# Replacing side chains in a minibinder against a response regulator receiver protein

A phenylalanine on a loop, close to a helix rich in arginines, marked this site on a response regulator receiver protein from Pirellulaceae. All structures and binding effects here were computed, and experiments might show otherwise.

Target sequence: MGFGLMGQSFAVLSPVPLTTANPDKTKTPRLMVVDCDVNFVESQRRVFRPYDVDFLAAFNSKQASWRIATEKPDLIISDTQTLYGDGQNLVQWLQDNAALRRIPVIVASNESDGNETRCQHTQLTADDFVAKPVATDQMRQVVGRYIPLKLKERS

Starting binder sequence: PSLEEKIAEVIKRMFEKLGEAESTDESLVSDDARELRSLVRKLRKEDPDFRLTVMDIYSYFADEFYDAYGEDDIADRIFELVKKALQ

Backbone model:
Amino acid sequence: MGFGLMGQSFAVLSPVPLTTANPDKTKTPRLMVVDCDVNFVESQRRVFRPYDVDFLAAFNSKQASWRIATEKPDLIISDTQTLYGDGQNLVQWLQDNAALRRIPVIVASNESDGNETRCQHTQLTADDFVAKPVATDQMRQVVGRYIPLKLKERS
Amino acid sequence: PSLEEKIAEVIKRMFEKLGEAESTDESLVSDDARELRSLVRKLRKEDPDFRLTVMDIYSYFADEFYDAYGEDDIADRIFELVKKALQ
């Protein structure tokens, strides 16, 4: 699996479209991960990088609420520590808007992290749950219950 | 060019240099990493969401690189340099 196996010139990478949305608006599912830990978010991006999935990140509730409203992800993976409005968990917050309340939510949590009461409530109201640390295969199986995971064609 | 555009150019250059070298050797991009830290310090002063801005830029190029070459190791090395700049 070395770089020499490609046998070709390196392609010039495209400029980032800093002001434009994703140009392909078709049926690629959108997966969003909400977590304040950059390492966790990037680890999940790597889990799904081989698949035809649009990955969105948010590191706090302001970013999450904005991105959910504008991008309308097909599935959200969220921690239990991020709170919205008057202390709402993500599921409660989504239910205040008919267009958003149908978005499925997977909670990813380590049981030793934060308020046990809020952790338990969020887990009971979410569509699914995974315990951190989560194996790559486990996360793919859980996510696959909600969105199609199709491998990208390699160029 | 905006701070975002300059940051994008630096990150793009890191991918191009390590990609051409077929190497994860950070020394090949040490000047770029220094420039990135300086630009991110400036962005931090004007963008309260600078971490998301920078990570979206990094992720765009990491995904483009993976799509072209099917390789994660160079992206992982550059991620560590980006994390240092975000501190």

The 87-residue binder met the target mainly through its third and fourth helices. Each variant carried one binder replacement and was compared with the parent, the best design up to that point.

## p.Tyr69Arg

The predicted affinity conferred by p.Tyr69Arg roughly equalled that of the parent. Tyr69, in helix 3, had rested against target Met6, whereas the arginine only grazed target Arg154 in a shifted pose. The methionine contact thus seemed dispensable, and the parent was retained.

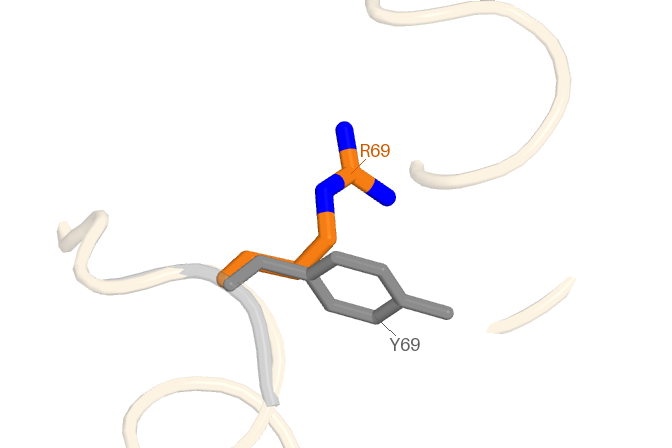
The p.Tyr69Arg site with no target residue in range; close-ups show old side chains gray, new ones orange and target residues blue. These views use one predicted model apiece and draw its polar contacts as dashes; the text follows the consensus of the predictions, so the two can differ.

## p.Tyr58His

For modelled binding, p.Tyr58His was severely detrimental. Tyr58, in helix 3, had lain against target Glu42, and with histidine no reliable pose emerged. The smaller, more polar ring perhaps covered that surface poorly.

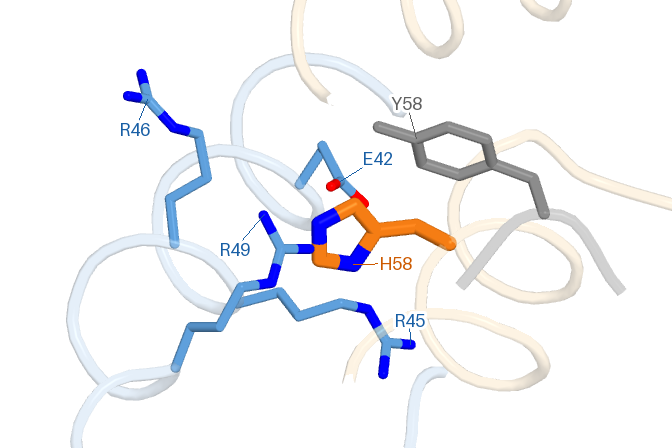
The p.Tyr58His variant overlaid on the parent's pose, with target Glu42, Arg45, Arg46 and Arg49.

## p.Phe79Ile

Under p.Phe79Ile, the predicted interface became much weaker. Phe79, in helix 4, had packed against target Val38 and Glu42, but the variant could not be placed with confidence. Isoleucine is also hydrophobic, so the ring's reach and flat shape probably mattered.

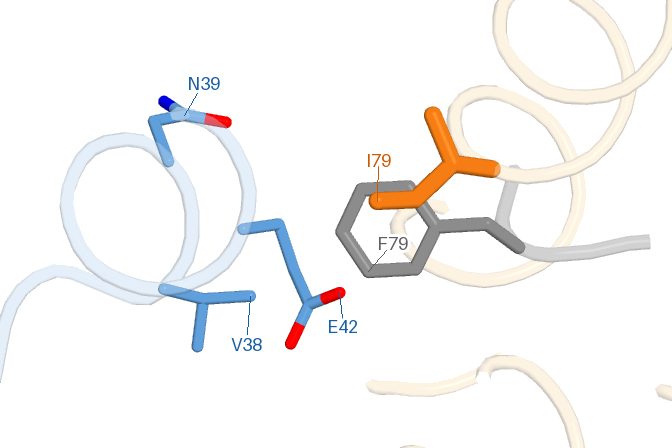
The p.Phe79Ile site with target Val38, Asn39 and Glu42.

## p.Tyr66Thr

Following p.Tyr66Thr, the modelled complex was far less stable. Tyr66, in helix 3, had leaned on target Arg49 and Pro50, and the threonine variant had no dependable pose. Aromatic rings pack well against arginine and proline, and threonine likely offered too little surface.

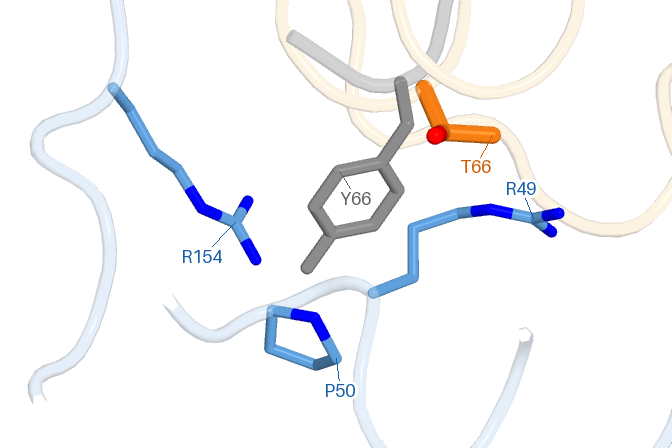
The p.Tyr66Thr variant overlaid on the parent's pose, with target Arg49, Pro50 and Arg154.

## p.Asp72Glu

The replacement p.Asp72Glu was a probable wash for predicted binding. Asp72, in a binder loop, had formed salt bridges with target Arg46 and Arg49, while glutamate kept only the packing against Arg46. Negative charge near the arginines may have sufficed without exact pairing. The aspartate stayed.

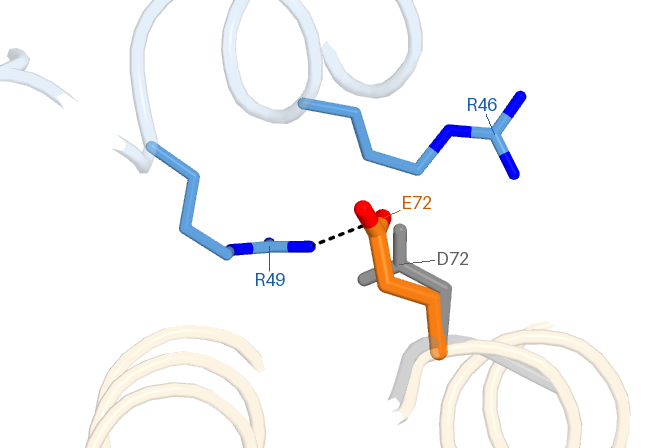
The p.Asp72Glu site with target Arg46 and Arg49.

## p.Glu22Arg

The computed affinity of the p.Glu22Arg variant came out about even with the parent's. Neither side chain at this loop position held a lasting target contact, which may explain why charge reversal mattered little even though the pose moved. It was not kept.

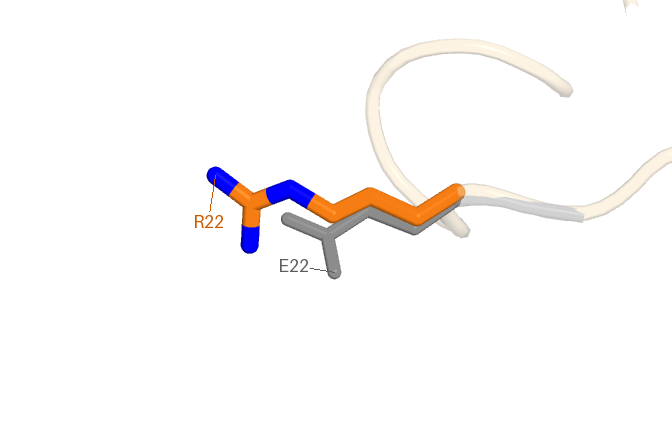
The p.Glu22Arg site, with no target residue near enough to draw.

## p.Glu16Pro

The predicted affinity conferred by p.Glu16Pro trailed far behind the parent's. Glu16 had no persistent target contact, yet the variant lacked a credible pose. Proline cannot donate a backbone hydrogen bond, so it plausibly disrupted helix 1 and the binder's fold.

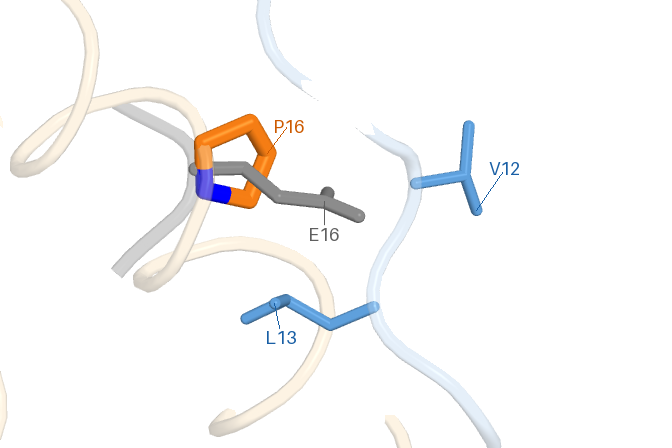
The p.Glu16Pro variant overlaid on the parent's pose, with target Val12 and Leu13.

## p.Glu5Trp

For predicted binding, p.Glu5Trp was strongly detrimental. Glu5, in helix 1, had not steadily touched the target, whereas tryptophan settled against target Pro15 and the pose changed. The added contact did not explain the loss, though the bulky ring may have favored a poorer overall fit.

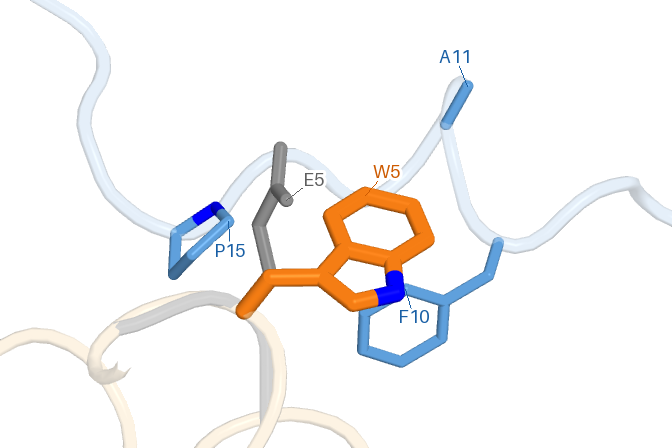
The p.Glu5Trp site with target Phe10, Ala11 and Pro15.

## p.Tyr60Glu

Under p.Tyr60Glu, the modelled interface became stronger. Neither residue at this helix 3 position made a steady target contact, so direct contacts could not account for the gain. The pose shifted, and extra negative charge possibly suited the arginine-rich site. This variant became the parent.

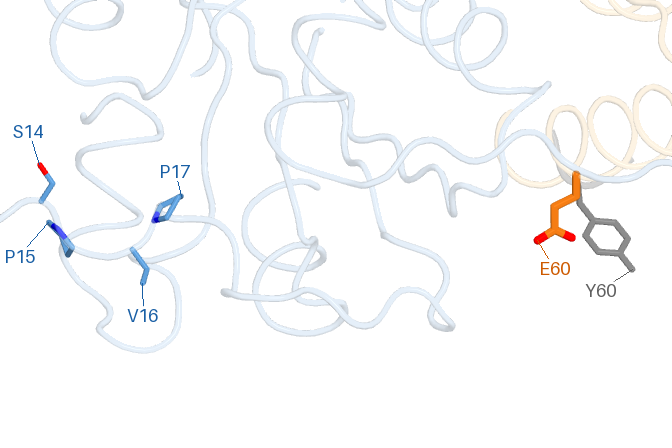
The p.Tyr60Glu site with target Ser14, Pro15, Val16 and Pro17.

## p.Arg51Ile

Following p.Arg51Ile, the complex was predicted to be more stable. Arg51, in helix 3, had merely brushed target Cys36, Val38 and Phe59. In an adjusted pose, isoleucine packed against Phe59, and a compact hydrocarbon presumably suited this nonpolar patch better than a flexible, charged side chain. The replacement was carried forward alongside Glu60.

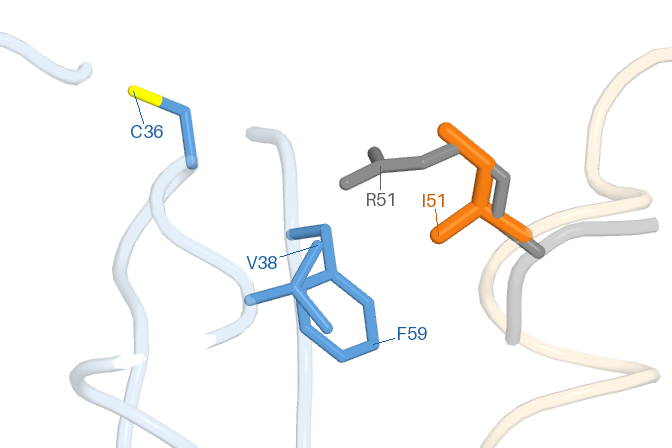
The p.Arg51Ile site with target Cys36, Val38 and Phe59.

## p.Asp63Asn

The replacement p.Asp63Asn was a probable major impairment to modelled binding. Asp63, in helix 3, had formed salt bridges with target Arg45 and Arg49. Asparagine managed only a hydrogen bond to Arg49, while the pose moved and binder Ser59 gained a hydrogen bond to Arg45. Because the two side chains are nearly the same shape, lost charge was the likeliest cause.

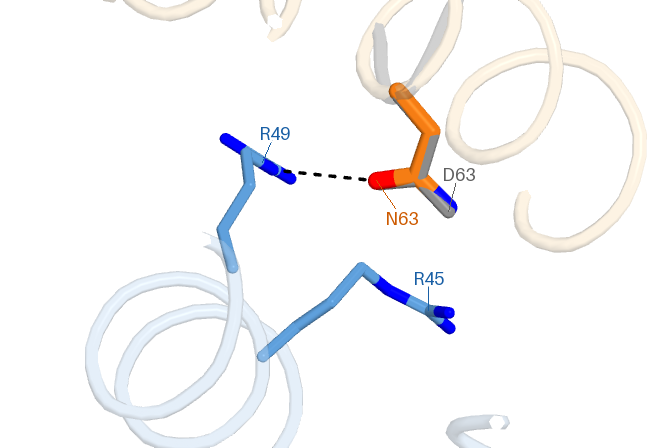
The p.Asp63Asn site with target Arg45 and Arg49.

## p.Ser59Gly

The predicted affinity of the p.Ser59Gly variant came out ahead of the parent's. Binder Ser59, in helix 3, had hydrogen-bonded to target Glu42 and pressed against Arg45, whereas glycine only skimmed Arg45 and Arg49. The pose shifted, and binder Met55 lost its packing against Glu42. These losses did not explain the gain, although removing the side chain may have let the helix sit more comfortably. This variant became the parent.

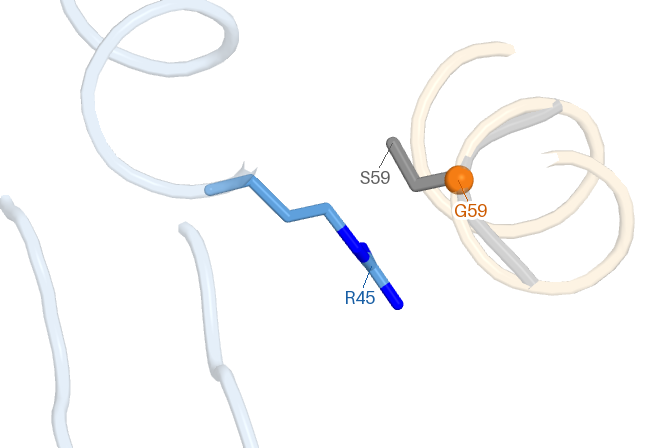
The p.Ser59Gly site with target Arg45.

## p.Gly19Trp

The computed affinity conferred by p.Gly19Trp approximately matched the parent's. Gly19, in helix 1, had no regular target contact, while tryptophan reached target Phe3. That contact near the target's N-terminus apparently added little, and the glycine stayed.

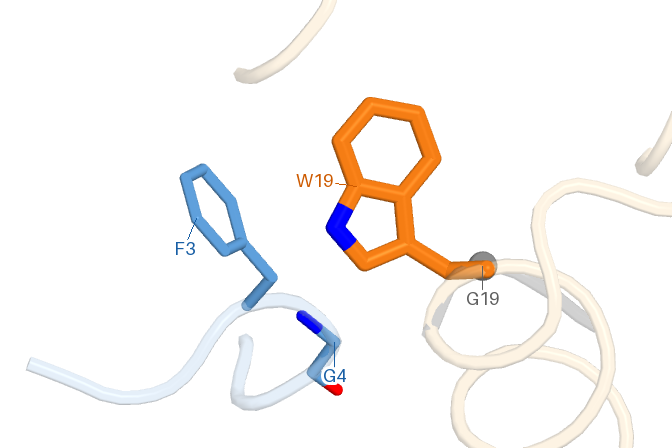
The p.Gly19Trp site with target Phe3 and Gly4.

## p.Asp47Asn

For predicted binding, p.Asp47Asn was essentially neutral. The pose moved, but neither residue at this loop position engaged the target consistently. Unlike Asp63, this aspartate had no target partner, which probably made its charge expendable. The parent was unchanged.

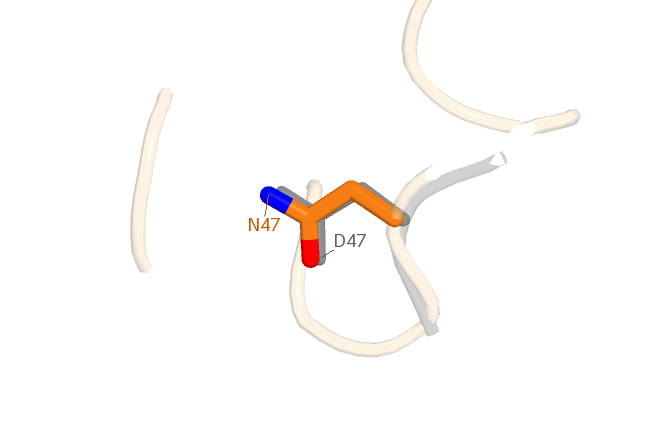
The p.Asp47Asn site, with no target residue near enough to draw.

## p.Leu52Glu

Under p.Leu52Glu, the modelled interface became far weaker. Leu52, in helix 3, had nestled against target Ala57, Phe59, Gln63 and Arg67. In a shifted pose, glutamate still touched Phe59 and Gln63, hydrogen-bonded to Gln63 and formed a salt bridge with Arg67, but lost Ala57. The polar gains likely could not repay the cost of stripping water from a carboxylate beside nonpolar residues.

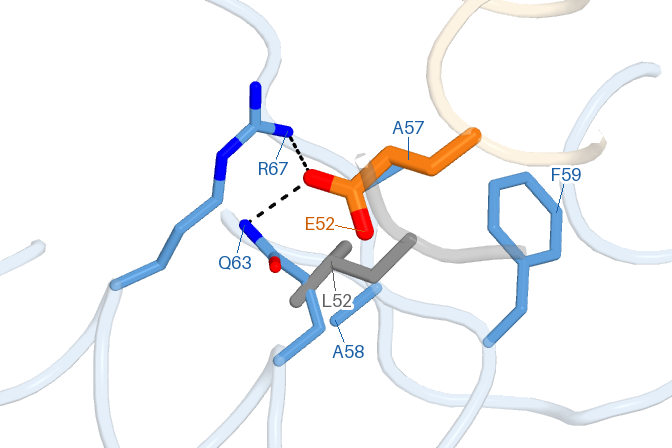
The p.Leu52Glu site with target Ala57, Ala58, Phe59, Gln63 and Arg67.

## The resulting design

The best design combined p.Arg51Ile, p.Ser59Gly and p.Tyr60Glu. Its interface was modelled with confidence, and its predicted binding was far better than the starting binder's.

Final binder sequence: PSLEEKIAEVIKRMFEKLGEAESTDESLVSDDARELRSLVRKLRKEDPDFILTVMDIYGEFADEFYDAYGEDDIADRIFELVKKALQ

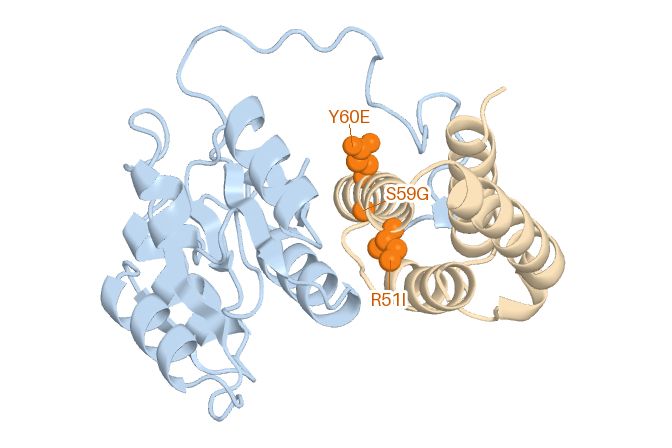
The final complex, with the target pale blue, the binder pale orange and the replaced side chains as orange spheres.

## What the target wanted from a binder

The predictions favored nonpolar side chains around target Phe59, supplied by binder Ile51 and Leu52 and joined by Met55, which was never varied. They also favored large aromatic rings: binder Tyr58 against target Glu42, Tyr66 against Arg49, Pro50 and Arg154, and Phe79 against Val38, Asn39 and Glu42.

Negative charge suited the target's basic residues, most clearly binder Asp63 facing Arg45 and Arg49, while position 72 accepted either acid. Binder Asp56, Asp67 and Asp76 paired with target Arg67, Lys152 and Arg46 respectively, and binder Asp49 and Lys83 hydrogen-bonded to target Gln63 and Asn39, but none of these was tested. Glycine at binder position 59 and glutamate at 60 were preferred for reasons the contacts left open.

The predictions argued against shrinking the interface aromatics, neutralizing Asp63, putting an acid at position 52 or placing proline within helix 1. Tryptophans added to that helix gained contacts without improving predicted binding, so a new contact alone was a poor reason to keep a replacement.